Biochemist: The target is a putative chaperone protein from Escherichia coli: MGQGDAMYELGKYYLTNNDDPENNAEAIQWLTGAAQRGRIEAIFLLAEMYLYGTKDIAKDENHALHWYEKATRLGSTEAQHQTAAMYAQGTGTKIDNKQAWMWLTIAGNNNPWIEKDALRCLMSEQDIQDAEQTAANCKRLLRI

The starting nanobody, numbered sequentially, is: EVQLVESGGGLVQAGGSLRLSCVASGIRYNYFRQAWYRQPPGNERDWVATIFHDNTEYADSVKGRFTVSRDNAKNTLYLQMNSLEPEDTATYYCWDRLNEIWGQGTLVTVSS

Predicted starting complex, target first:
Amino acid sequence: MGQGDAMYELGKYYLTNNDDPENNAEAIQWLTGAAQRGRIEAIFLLAEMYLYGTKDIAKDENHALHWYEKATRLGSTEAQHQTAAMYAQGTGTKIDNKQAWMWLTIAGNNNPWIEKDALRCLMSEQDIQDAEQTAANCKRLLRI
Amino acid sequence: EVQLVESGGGLVQAGGSLRLSCVASGIRYNYFRQAWYRQPPGNERDWVATIFHDNTEYADSVKGRFTVSRDNAKNTLYLQMNSLEPEDTATYYCWDRLNEIWGQGTLVTVSS
Repeated sequence: MGQGDAMYELGKYYLTNNDDPENNAEAIQWLTGAAQRGRIEAIFLLAEMYLYGTKDIAKDENHALHWYEKATRLGSTEAQHQTAAMYAQGTGTKIDNKQAWMWLTIAGNNNPWIEKDALRCLMSEQDIQDAEQTAANCKRLLRI
Repeated sequence: EVQLVESGGGLVQAGGSLRLSCVASGIRYNYFRQAWYRQPPGNERDWVATIFHDNTEYADSVKGRFTVSRDNAKNTLYLQMNSLEPEDTATYYCWDRLNEIWGQGTLVTVSS
């Protein structure tokens, strides 16, 4: 078991064996360490805490996007869909339809939050071609 | 052992309503993401609705007709489905991020 896996299991243990389920300070420490080491499940738990806010973490959509982008580059299809949606909707970032299109292209068309056809209405053909070329390059370089 | 058990599925006529339940055993309060998905016959599993803390999100196809909620004291996730259409026919699954598990599914059939 790698160090990130052990940190994730400790973080989960504190989340599930906490007498005060709204107090997650110890869990957050371990989950942050696991997320920093690329444990995707820890990244998702931490990103969700930032996205909506908890007692222990103030809502910060930009910080949530940072974590989702890490999981995205590690090849998580779920994170790729989440990141695409955040760029298309301007959540934690300025709207960036080219980034959204790029990640939709890599992850596939079944995004639960945005549809590629709707996004196409907001983009020029050159923007789409640029985003698709970037997607192909990213797939090759990240081996995803 | 943590398990999710869905219930409340069945046969209903178009325009009718059903309430699905997903009971989580082996956990206490859960404020993390939980979701409903559905798998229509012969198709892939599609997202339906999500809840995290007090925030809810819905697929466009179910907005205004479906409501997700949860009762943390009972560790139960609900999906209230109103104005059901034949296109809502599917096996419905609950999913829990914290425990990384799916339920076994409950079949909903909406007849014309």

Structural biologist: All the structures and binding effects here come from computation, not measurement.

Biochemist: What does E100Q do in the nanobody's CDR3?

Structural biologist: It is predicted to be harmless, leaving binding about the same. Glu100 hydrogen-bonds to target Tyr8 and forms a salt bridge with Lys12, but sits near the like-charged Glu41. Glutamine loses both bonds and the repulsion, which may cancel out. The starting design remains the template, our best so far.

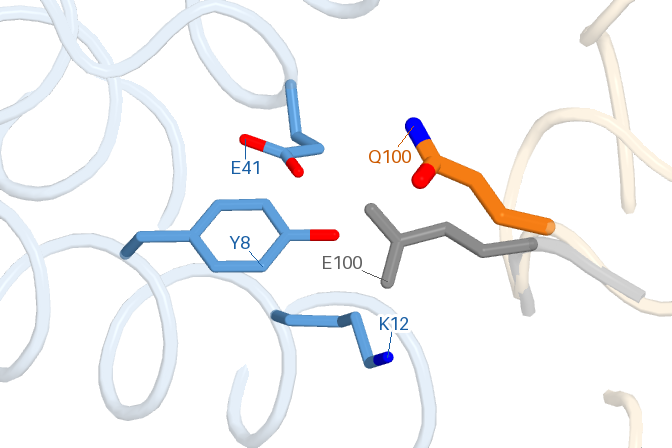
E100Q, with the old side chain gray, the new one orange, and target Tyr8, Lys12 and Glu41 blue. The close-ups each come from a single predicted structure, whose polar contacts are dashed; some don't hold up in repeat predictions, and the text doesn't count them.

Biochemist: What about R33D in CDR1?

Structural biologist: That is predicted to be very harmful, so it is dropped. Arg33 forms a salt bridge with target Glu48, whereas the mutant cannot be placed reliably on the target. Aspartate probably turns attraction into repulsion.

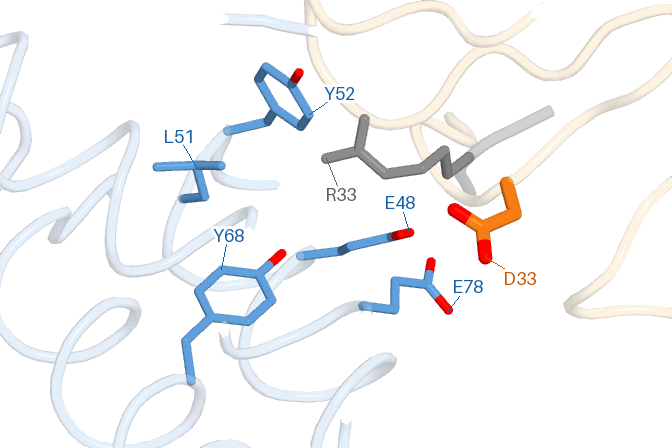
R33D beside target Glu48, Tyr52 and Glu78.

Biochemist: And N55D in CDR2?

Structural biologist: It is predicted to improve binding and enters the template. Asn55 rests against target Tyr52, while Asp55 has no lasting contact here, so the cause is unclear. Nearby, binder Phe52, His53 and Glu57 gain packing against target Leu51, Tyr52 and Trp113 respectively, although binder Glu100 loses its salt bridge.

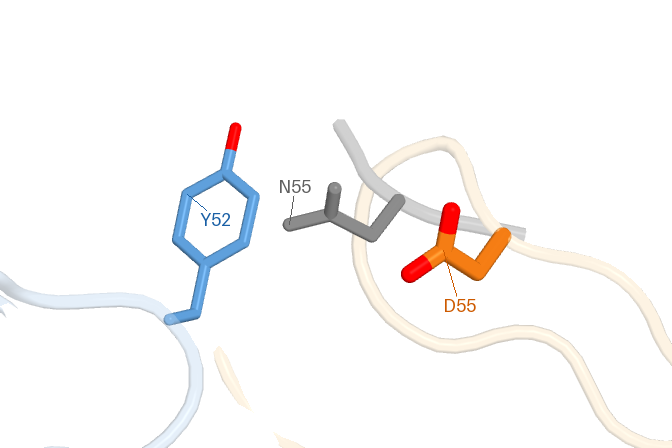
N55D beside target Tyr52.

Biochemist: How does A59Y/R97Y/L98Y fare?

Structural biologist: This design is predicted to impair binding severely and is set aside. In CDR3, Arg97 pairs with target Glu48 and Glu78, and Leu98 lies against target Leu15, Thr16 and Leu45. Ala59 in CDR2 has no stable partner. With the tyrosines, no dependable complex emerges. Lost charge or added bulk could be responsible, but the mutations aren't separated.

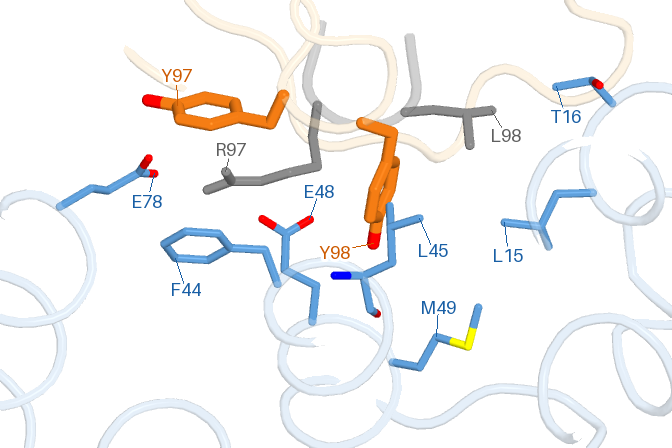
R97Y and L98Y laid onto the template's pose, near target Leu15, Leu45, Glu48 and Glu78.

Biochemist: What happens with N99Y in CDR3?

Structural biologist: The mutation is predicted to be helpful and is kept. Asn99 only grazes target Lys12, whereas tyrosine packs against target Thr16, perhaps because its ring reaches further. CDR1 also gains hydrogen bonds to the target's Asn24 and Leu15 backbone.

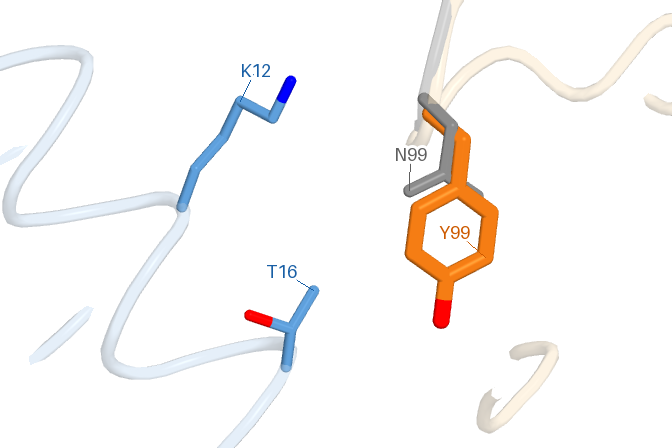
N99Y with target Lys12 and Thr16.

Biochemist: And D55G, back in CDR2?

Structural biologist: Glycine is predicted to be harmful, so aspartate stays. In the current template, Asp55 hydrogen-bonds to target Tyr52. Glycine loses that bond and may also loosen the loop.

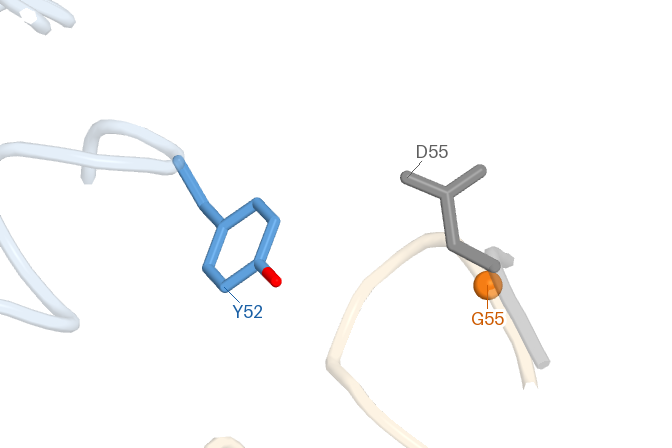
D55G beside target Tyr52.

Biochemist: What comes of Y31S/F52M/L98S?

Structural biologist: Together they are predicted to be highly harmful, and the template stands. Binder Tyr31 contacts target Asn24, Met49 and Thr54; binder Phe52 covers target Glu48, Leu51 and Tyr52; and binder Leu98 meets target Leu15 and Thr16. The mutant has no trustworthy bound arrangement. Thinning the packing in all three loops may be too much, though no single mutation can be blamed.

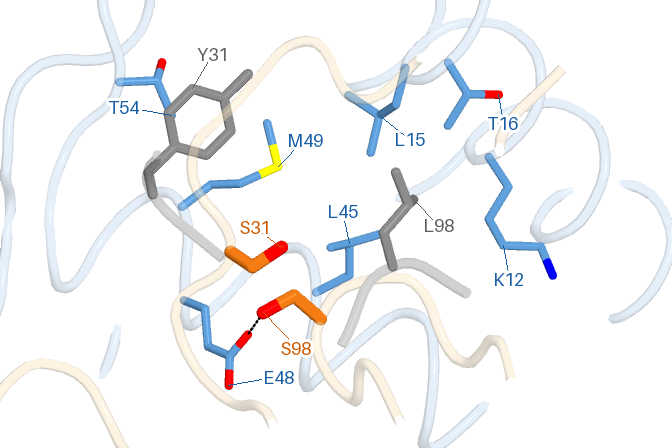
Y31S and L98S with target Leu15, Thr16, Met49 and Thr54.

Biochemist: What does R97S do?

Structural biologist: It is predicted to impair binding greatly and is discarded. Besides bridging to target Glu48 and Glu78, the binder's Arg97 lays its long side chain against target Phe44 and Leu45. With serine, the nanobody's placement becomes uncertain. This isolates position 97 and suggests that it needs arginine's combination of charge and reach, which tyrosine also lacks.

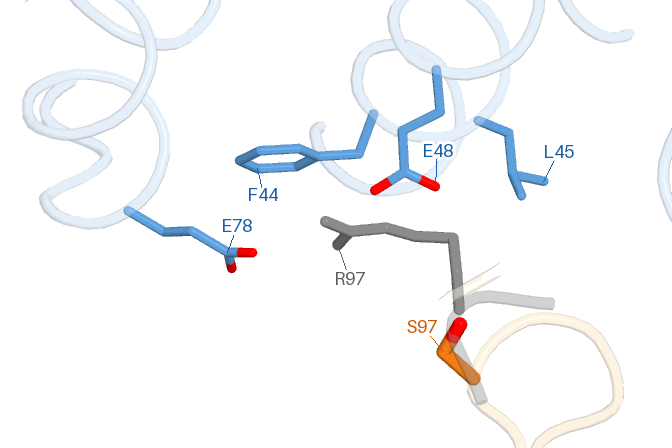
R97S among target Phe44, Leu45, Glu48 and Glu78.

Biochemist: How about N30G/E57N?

Structural biologist: The pair is predicted to improve binding, and both join the template. Position 30 in CDR1 has no steady contact before or after. In CDR2, Glu57 only brushes target Trp113, while Asn57 packs against it. Binder Ile27 also gains target Thr16, Asn17 and Asn18, as binder Tyr29 loses contacts. Glycine may let CDR1 resettle, or a neutral residue may suit the tryptophan better; either could account for the gain.

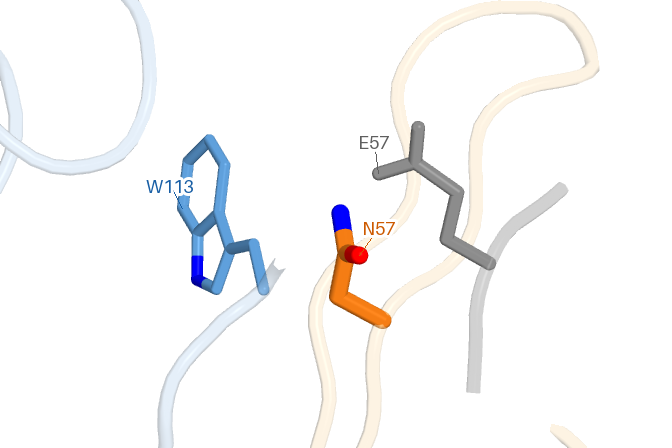
E57N beside target Trp113.

Biochemist: And F52V in CDR2?

Structural biologist: On this template it is predicted to be harmful, so it isn't adopted. Phe52 spans target Glu48, Leu51 and Tyr52, but the smaller valine keeps only Tyr52. Binder Ile27 loses its new contacts too.

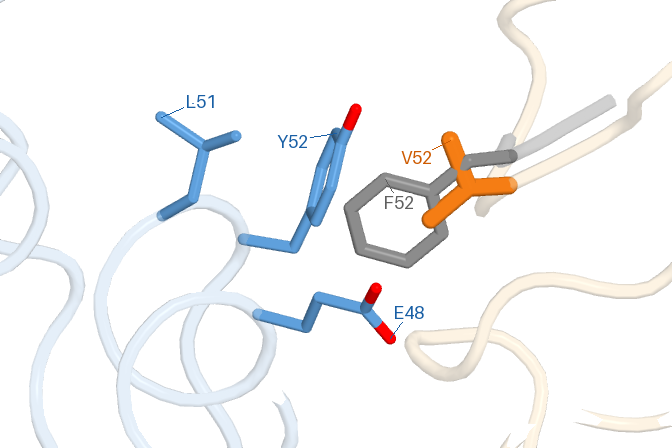
F52V with target Glu48, Leu51 and Tyr52.

Biochemist: What about F32M in CDR1?

Structural biologist: Methionine is predicted to impair binding sharply, and Phe32 stays. Both side chains touch target Leu45 and Met49, but only the ring also meets Glu48, and some neighboring CDR1 contacts disappear. Those changes hardly explain so large an effect. A flat, rigid ring may fit this helical surface better than a flexible chain.

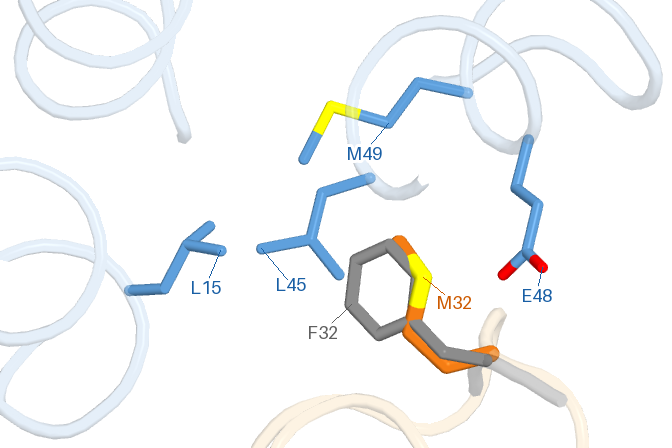
F32M with target Leu15, Leu45, Glu48 and Met49.

Biochemist: And next door, Y31V?

Structural biologist: That is predicted to be harmful, leaving the template unchanged. Tyr31 hydrogen-bonds to the backbone of target Gly53 and leans on Thr54. Valine merely skims target Met49 and Thr54, and is probably too short to fill the site.

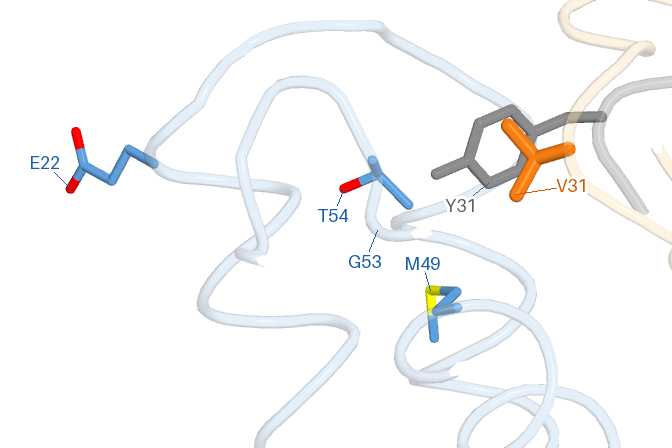
Y31V near target Met49, Gly53 and Thr54.

Biochemist: How does Y29P/F52V/H53G turn out?

Structural biologist: It is predicted to impair binding and isn't carried forward. Neither residue at CDR1 position 29 holds a steady contact. In CDR2, Val52 retains only target Glu48, and Gly53 nearly loses the contact His53 makes with target Tyr52. Reduced cover of that tyrosine is a plausible cause, though proline could also alter CDR1.

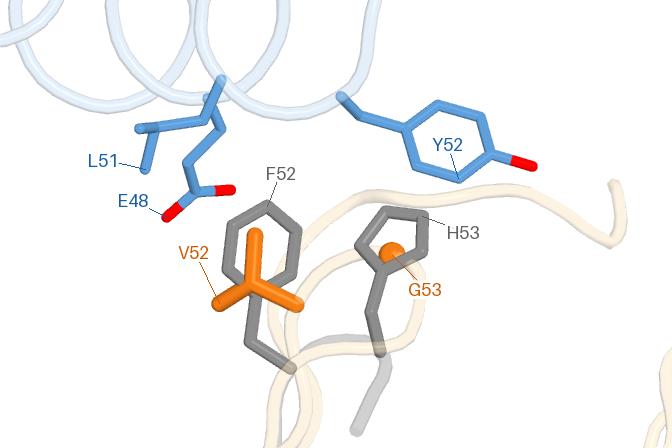
F52V and H53G with target Glu48, Leu51 and Tyr52.

Biochemist: What about Y31F/F52V/N57G?

Structural biologist: This combination is predicted to be helpful and becomes the template. Phe31 gives up tyrosine's hydrogen bond but nestles against target Glu48, Met49, Tyr52, Gly53 and Thr54. Binder Val52 touches target Glu48, Tyr52 and Trp113, losing Leu51, while binder Gly57 only grazes target Pro112 and Trp113. Since F52V alone is predicted to be harmful, context matters. Valine may leave room for Phe31, but no mutation can take sole credit.

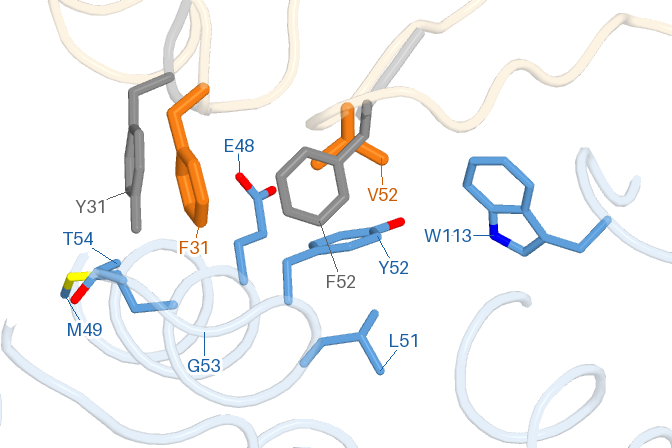
Y31F and F52V with target Glu48, Met49, Tyr52, Gly53, Thr54 and Trp113.

Biochemist: What does R33W do in CDR1?

Structural biologist: Tryptophan is predicted to be very harmful and is rejected. Arg33 now forms its salt bridge with target Glu78, while its backbone hydrogen-bonds to target Glu48. The mutant yields no reliable binding mode. Like aspartate, tryptophan removes a positive charge that this acidic patch seems to need.

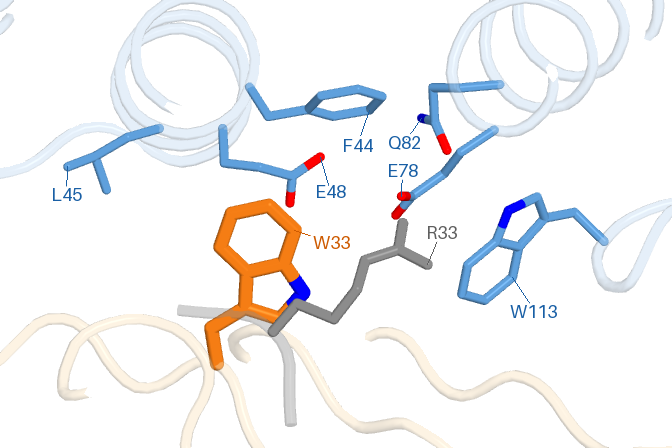
R33W near target Phe44, Glu48, Glu78 and Trp113.

Biochemist: Which design is best overall?

Structural biologist: The one carrying N30G/Y31F/F52V/N55D/E57G/N99Y, a set predicted to improve binding greatly over the start, with a confidently modelled interface. Its sequence is: EVQLVESGGGLVQAGGSLRLSCVASGIRYGFFRQAWYRQPPGNERDWVATIVHDDTGYADSVKGRFTVSRDNAKNTLYLQMNSLEPEDTATYYCWDRLYEIWGQGTLVTVSS

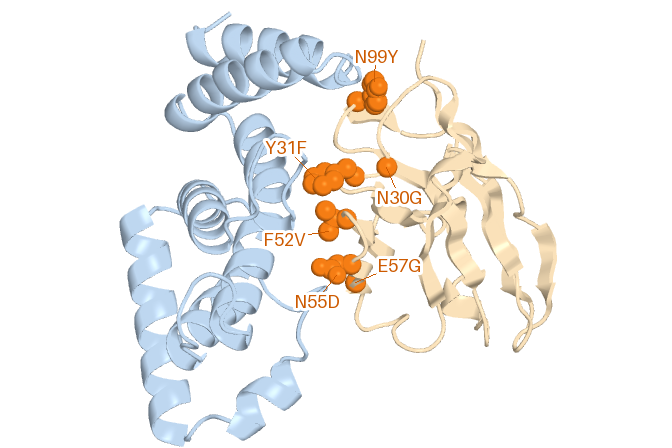
The final complex, with the target pale blue, the binder pale orange, and side chains that differ from the start as orange spheres.

Biochemist: So what does this target want from a binder?

Structural biologist: The predictions favor arginines at binder positions 33 and 97, facing target Glu48 and Glu78. Beside them, they favor phenylalanine at 32 over target Leu45 and Met49, and an aromatic ring at 31. Binder Leu98 extends the hydrophobic contact to target Leu15, though its contribution is never isolated.

Around that core, they favor binder Tyr99 against target Thr16, and binder Asp55 and a hydrophobic residue at 52 near target Tyr52. Position 100 accepts glutamate or glutamine. They argue against replacing either arginine, removing the rings at 31 or 32, or putting glycine at 55. Valine at 52 is favored only alongside Phe31 and Gly57, so it should be judged together with its neighbors.